Client: The target is a terpene synthase metal-binding domain-containing protein from commelinids, possibly one domain of it.

Target sequence: MKRQRRERDQTADAIRAELVDKVRVSQELGFARDQPLKWYAWIMTSLPNPKFSCYRIVLSKIIAFIYLLDDIFDVEGSVDNLHLFVQAIQRWDDVSMNSLPNYMRACFKALNSTINEIAQIVLKEHGWNPIKYLKKSWIQLSNAFLMEAKWLSKNQVPTMDDYMKIATITCGVPTVLMHMYFLLGHHTKDDLYEVLRVLYLVLREFFVFGMTWEVKR

Starting minibinder: MEIIRELLRQMRPPKKEFSRIVSKLRKDTDPDNPEERLKFFREVRRYARPLFIPPVIAFFIQFAKNK

Consultant: Every structure and binding verdict here is computed rather than measured.

Client: The first variant puts arginine in place of the binder's Lys15, which touches target Phe206, and tryptophan in place of Phe59, which has no steady contact. Where does it land relative to the start?

Consultant: Above it, as predicted, so it becomes the incumbent, the design that substitutions now build on. Arg15 keeps the same contact, while Trp59 reaches target Val195 and Val198, and binder Leu7 adds target Val198 and Leu199. Covering this hydrophobic patch probably helps, though neither substitution is tested alone.

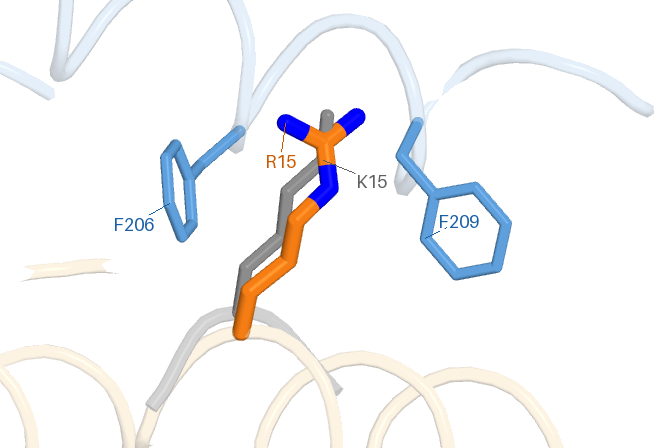
Arginine in place of Lys15 near target Phe206 and Phe209, with the old side chain gray, the new one orange and target residues blue. Each close-up shows one of several predicted models, with close polar atoms joined by dashes; some don't hold up in repeat predictions, and the text doesn't count them.

Client: Take valine in place of Phe41, which rests against target Val157, Pro158, Tyr163 and Met211, and alanine in place of Arg42, which forms a salt bridge with target Asp74. Stronger or weaker?

Consultant: Much weaker, by prediction. Val41 retains only Tyr163, and the bridge disappears. Either shortened side chain could be responsible.

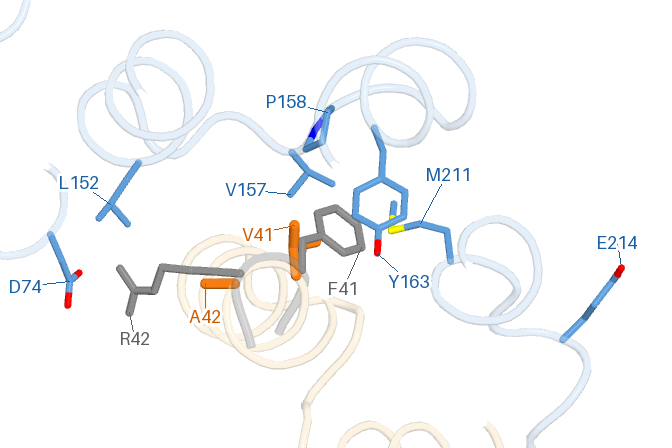
Valine in place of Phe41 and alanine in place of Arg42, near target Asp74, Tyr163 and Met211.

Client: Is tyrosine in place of Met11, with tryptophan in place of Val56, a gain or a loss? Met11 touches target Phe206; Val56 touches target Val173 and Leu199.

Consultant: Seemingly a loss in predicted binding. Tyr11 has no steady partner, Trp56 meets target Leu177, Leu199 and Val202, and the binder's first helix shifts its contacts. The added bulk may displace that helix.

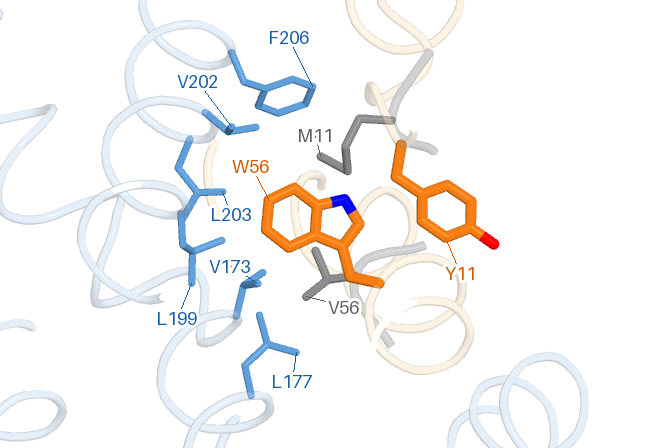
Tryptophan in place of Val56 and tyrosine in place of Met11, near target Leu177, Leu199 and Phe206.

Client: Where does valine in place of Ser23, with isoleucine in place of Ala64, land against the incumbent? Ser23 has no steady contact; Ala64 touches target His186.

Consultant: On par in the predictions, so neither is kept. Val23 grazes target Phe209, and Ile64 adds target Leu184. These contacts may be too peripheral to matter.

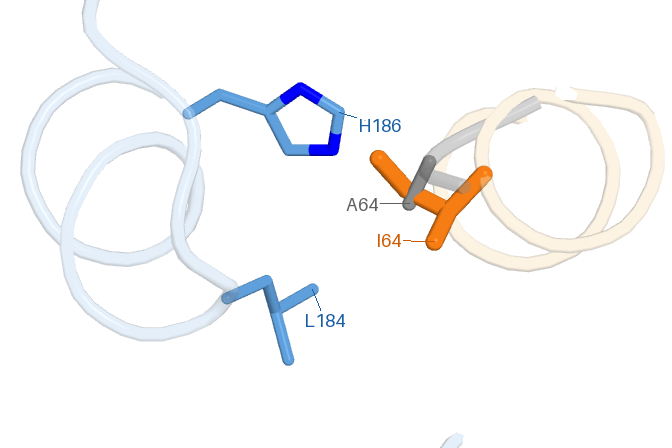
Isoleucine in place of Ala64, near target Leu184 and His186.

Client: Consider methionine in place of Leu38, which lies against target Trp151, Leu152 and Asn155 through Val157, and tyrosine in place of Arg42, the partner of target Asp74. Stronger or weaker?

Consultant: Far weaker, as modelled. Met38 trades Asn155 and Gln156 for target Pro158, while Tyr42 only brushes target Asp70, Asp74 and Glu148. Losing a positive charge beside these acids is a plausible cause, though it isn't isolated.

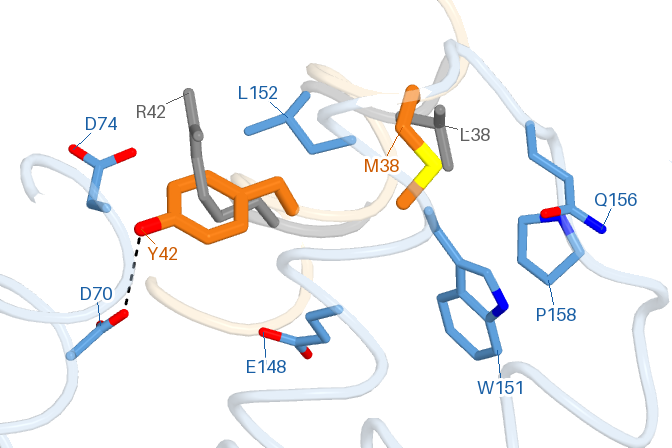
Methionine in place of Leu38 and tyrosine in place of Arg42, near target Asp74, Trp151 and Leu152.

Client: Now threonine in place of Ile4, which touches target Val198, and tyrosine in place of Arg45. That arginine bridges target Asp70 and Glu148, hydrogen-bonds to Thr170, and contacts Phe145, Ala167, Cys171 and Phe207. Gain or loss?

Consultant: Seemingly a large loss. The prediction cannot place the binder reliably, so there are no new contacts to interpret. A rigid, neutral ring probably substitutes poorly for a flexible, charged chain between two acids.

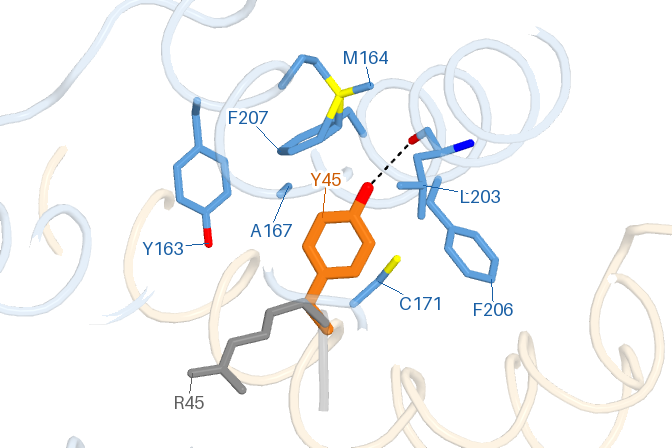
Tyrosine in place of Arg45, shown with target Ala167, Cys171 and Phe207.

Client: Where does tyrosine in place of Pro31, with isoleucine in place of Phe41, land? Pro31, in the binder's loop, touches target Trp213; Phe41 occupies the target pocket around Tyr163.

Consultant: Far below the incumbent, by prediction. Tyr31 loses Trp213, as do binder Thr29 and Arg37. Ile41 keeps target Pro158 and Tyr163, adding a backbone hydrogen bond to the latter, but loses Val157 and Met211. A disturbed loop, poorer pocket fit or both could explain it.

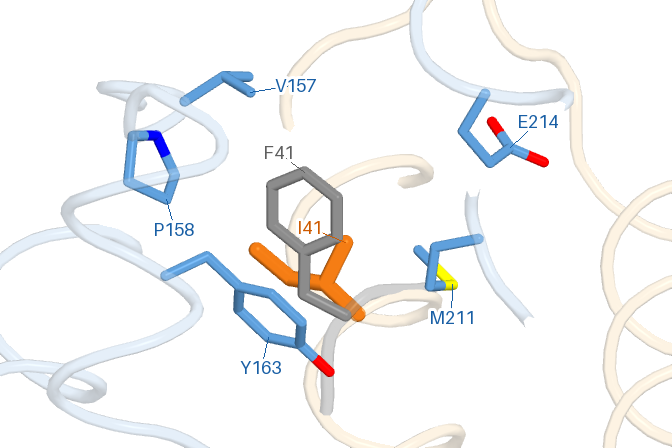
Isoleucine in place of Phe41, near target Pro158, Tyr163 and Met211.

Client: Take methionine in place of Arg49 and leucine in place of Ile57. Arg49 lies along target Ile66 and Tyr67, bridges Asp70 and hydrogen-bonds to the backbone of Thr170 and Cys171. Ile57 touches target Ile43, Ser46 and Met180. Stronger or weaker?

Consultant: Neither; predicted binding is about equal, and the incumbent stays. Met49 gives up the polar bonds but nestles against target Trp42, Ile66, Tyr67 and Gly172. Leu57 retains Ser46 and Met180. Hydrophobic packing may compensate for the lost charge.

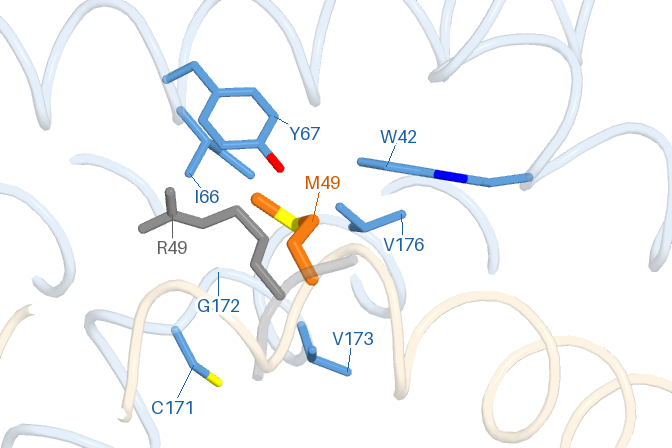
Methionine in place of Arg49, near target Trp42, Ile66 and Tyr67.

Client: Is glycine in place of both Leu8 and Asp32 a gain or a loss? Leu8 touches target Val202, and Asp32 pairs with target Arg217.

Consultant: Seemingly neither; a predicted wash, and not carried forward. Both contacts vanish, while binder Phe52 gains target Val173 and Phe207. The lost interactions appear dispensable or offset.

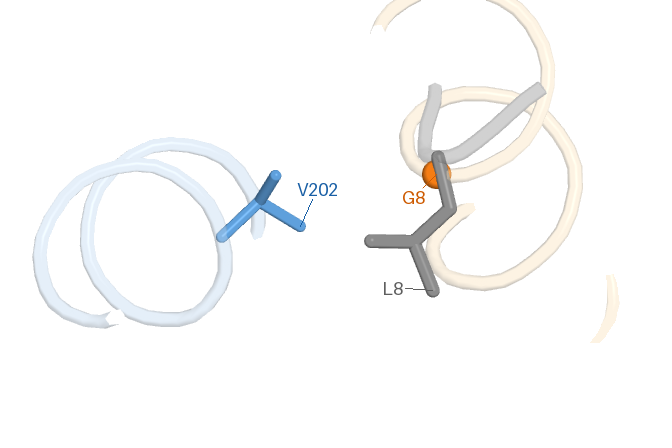
Glycine in place of Leu8, near target Val202.

Client: Where does glutamate in place of Met11, with phenylalanine in place of Ile57, land? Met11 contacts target Phe206; Ile57 contacts target Ile43, Ser46 and Met180.

Consultant: Far below the incumbent, as computed. Glu11 loses its contact, Phe57 adds target Val176, and binder Leu7 leaves target Val198 and Leu199. Charge may suit the aromatic neighbor poorly, or the new ring may crowd its site.

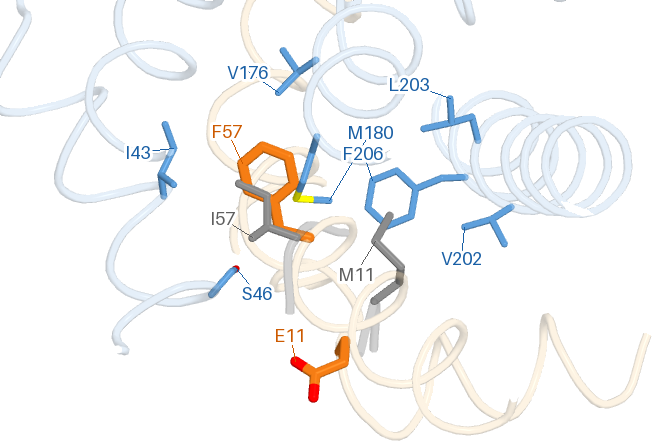
Phenylalanine in place of Ile57 and glutamate in place of Met11, near target Val176, Met180 and Phe206.

Client: Consider tyrosine in place of Arg26, which hydrogen-bonds to target Thr212 and the Phe209 backbone and touches Trp213. With it comes tryptophan in place of Arg49, a partner of target Asp70. Stronger or weaker?

Consultant: Much weaker, by prediction. Tyr26 keeps only Trp213. Trp49 reaches target Ile63 and hydrogen-bonds to Tyr67, but loses the salt bridge and backbone bonds. Since methionine is tolerated without those, I suspect tryptophan's bulk or the bonds lost with Arg26.

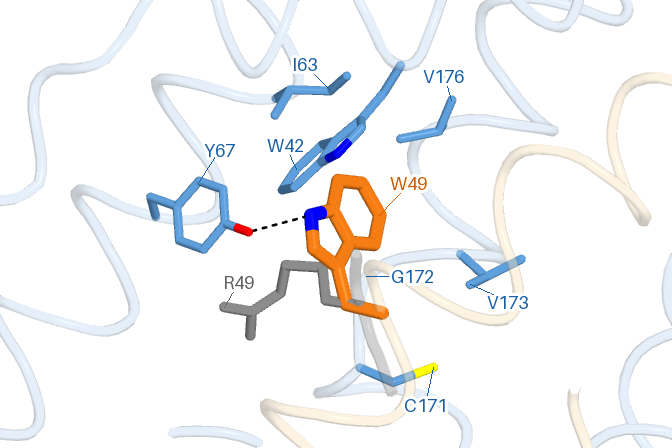
Tryptophan in place of Arg49, near target Ile63, Tyr67 and Cys171.

Client: Take leucine in place of Arg15, beside target Phe206, and alanine in place of Arg45, which bridges target Asp70 and Glu148. Gain or loss?

Consultant: Seemingly a loss, as modelled. Leu15 adds target Phe209, but Ala45 retains only target Ala167. Binder Arg42 takes over bridges to both acids, which may cushion the removal of Arg45.

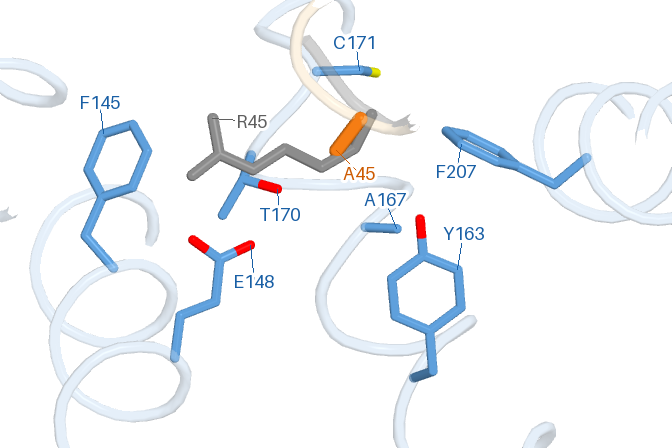
Alanine in place of Arg45, near target Glu148, Ala167 and Thr170.

Client: Where does valine in place of Phe41, with histidine in place of Arg49, land? The originals engage the target's Tyr163 pocket and Asp70 region, respectively.

Consultant: Far below the incumbent in predicted binding. Val41 holds target Tyr163 and Met211, and His49 touches only target Cys171. Both seem too short for their sites.

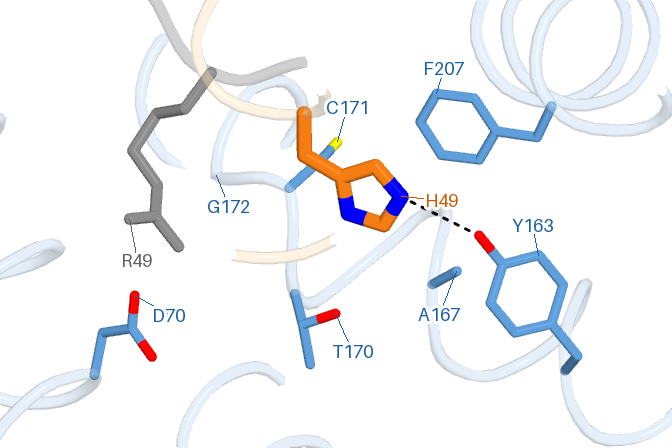
Histidine in place of Arg49, near target Asp70, Thr170 and Cys171.

Client: Now aspartate in place of Glu35, which skims target Leu152 and Asn155, and lysine in place of Arg49, with its salt bridge and backbone bonds. Stronger or weaker?

Consultant: Weaker, by prediction. Asp35 gains a backbone hydrogen bond to Asn155. Lys49 still bridges target Asp70 but loses the bonds to Thr170 and Cys171, and binder Arg45 loses its own bond to Thr170. Charge alone seems insufficient here, though the aspartate may contribute.

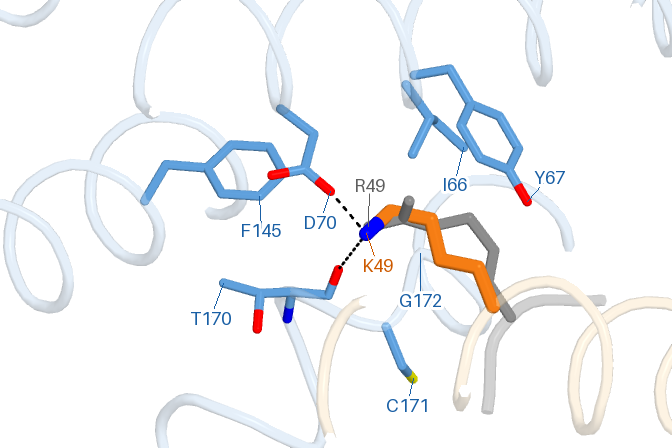
Lysine in place of Arg49, near target Asp70, Thr170 and Cys171.

Client: Is leucine in place of Arg26, with phenylalanine in place of Ile53, a gain or a loss? Arg26 bonds to target Phe209 and Thr212; Ile53 touches target Ile63, Val173 and Val176.

Consultant: Seemingly a large loss, as computed. Leu26 touches only target Trp213, while Phe53 adds target Trp42 and Gly172. Lost hydrogen bonds or crowding by the ring may outweigh the extra contacts.

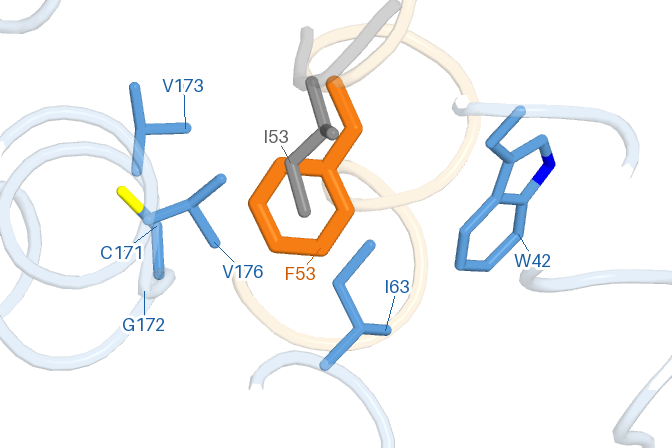
Phenylalanine in place of Ile53, near target Trp42, Ile63 and Val173.

Client: Where does leucine in place of both Ile3 and Phe41 land? Ile3 touches target Val198; Phe41 touches target Val157, Pro158, Tyr163 and Met211.

Consultant: Above the incumbent, by prediction, so both substitutions are carried forward. Leu3 adds target Glu194, and binder Ile4 gains target Leu201 and Val202. Leu41 loses only Val157 and makes a backbone hydrogen bond to Tyr163. Isoleucine makes that bond too, so leucine's shape, reaching both Pro158 and Met211, may matter more. Neither substitution can take sole credit.

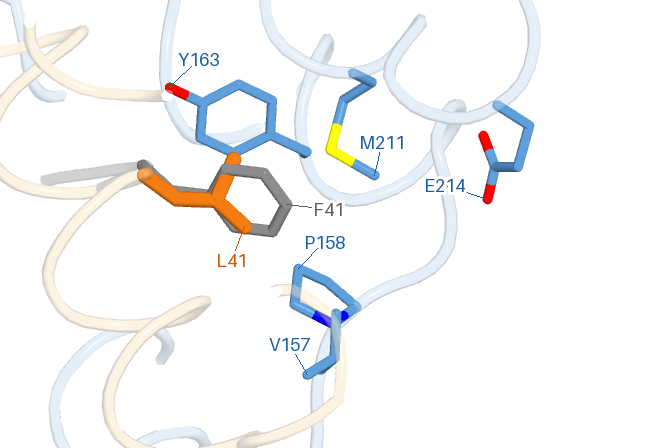
Leucine in place of Phe41, near target Pro158, Tyr163 and Met211.

Client: Take leucine in place of Phe18, which meets target Phe206, Phe207 and Phe209, and asparagine in place of Ile57, which meets target Ile43, Ser46 and Met180. Stronger or weaker?

Consultant: Far weaker than the new incumbent, as modelled. Leu18 loses Phe207; Asn57 hydrogen-bonds to Ser46 but loses Ile43. That bond probably cannot repay the reduced hydrophobic packing.

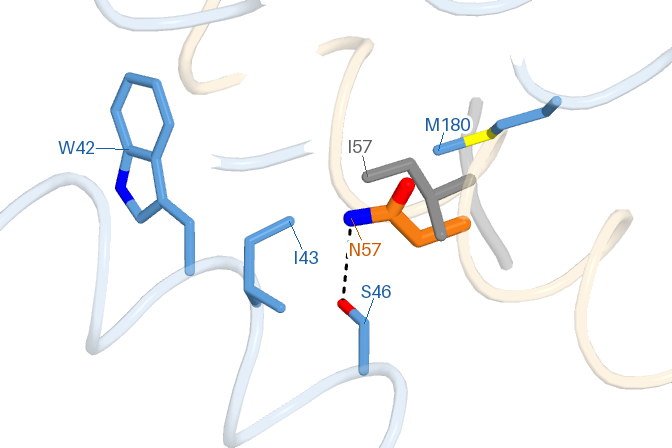
Asparagine in place of Ile57, near target Ile43, Ser46 and Met180.

Client: Consider phenylalanine in place of Ile4 and lysine in place of Leu7. Both originals touch target Val198 and Val202, and they reach Leu201 and Leu199, respectively. Gain or loss?

Consultant: Seemingly a loss in predicted binding. Phe4 moves to target Val195, Lys7 finds no steady partner, and binder Met11 leaves target Phe206. Bulk and charge on this hydrophobic face probably shift the first helix.

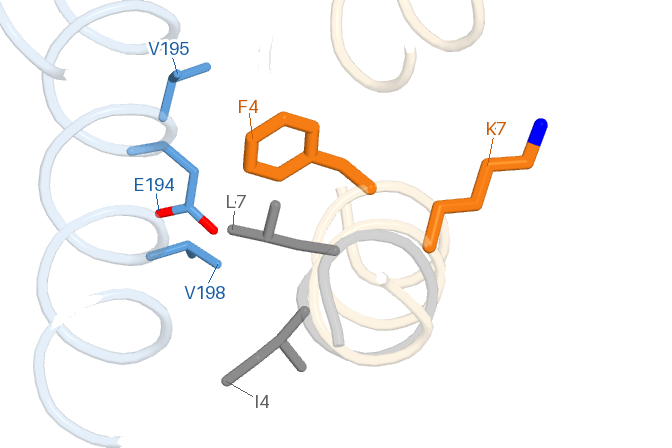
Phenylalanine in place of Ile4 and lysine in place of Leu7, near target Glu194, Val195 and Val198, with the old binder overlaid on the new pose.

Client: Which design comes out best overall?

Consultant: The predictions favor leucine in place of Ile3 and Phe41, arginine in place of Lys15, and tryptophan in place of Phe59. That design ranks above the start, and its interface is confidently modelled.

Final sequence: MELIRELLRQMRPPRKEFSRIVSKLRKDTDPDNPEERLKFLREVRRYARPLFIPPVIAWFIQFAKNK

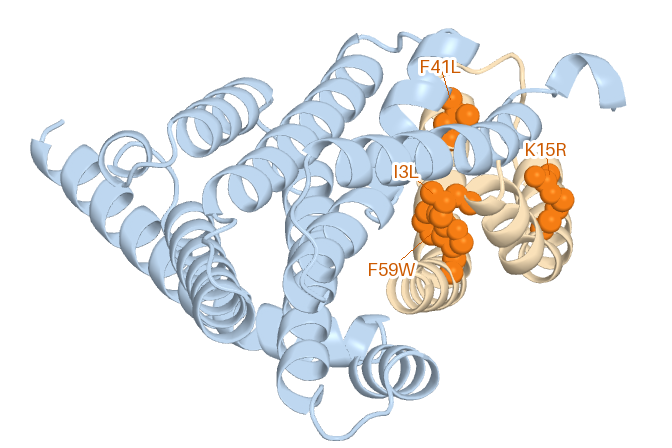
The whole final complex, with the target pale blue, the binder pale orange and side chains that differ from the start as orange spheres.

Client: What does this target want from a binder?

Consultant: Substitutions come in pairs, so individual preferences are inferences. The predictions favor hydrophobic coverage of the target helix from Val195 to Phe209, supplied by binder Leu3, Ile4, Leu7, Met11, Phe18 and Trp59. They also favor keeping binder Arg26 and Pro31 beside target Trp213.

On the binder's second helix, they favor Arg42 and Arg45 facing target Asp70, Asp74 and Glu148, Leu38 against target Trp151, and Leu41 in the target's Tyr163 pocket. Binder position 49 seems to need a long, flexible chain offering either arginine's hydrogen bonds or methionine's packing. Positions 53, 56 and 57 suit modest aliphatic side chains, while 8, 23, 32 and 64 look tolerant.

The predictions disfavor aromatic bulk at binder positions 53, 56 and 57, charge at 7 or 11, valine or isoleucine at 41, lysine, histidine or tryptophan at 49, and removal of the arginines at 26, 42 or 45.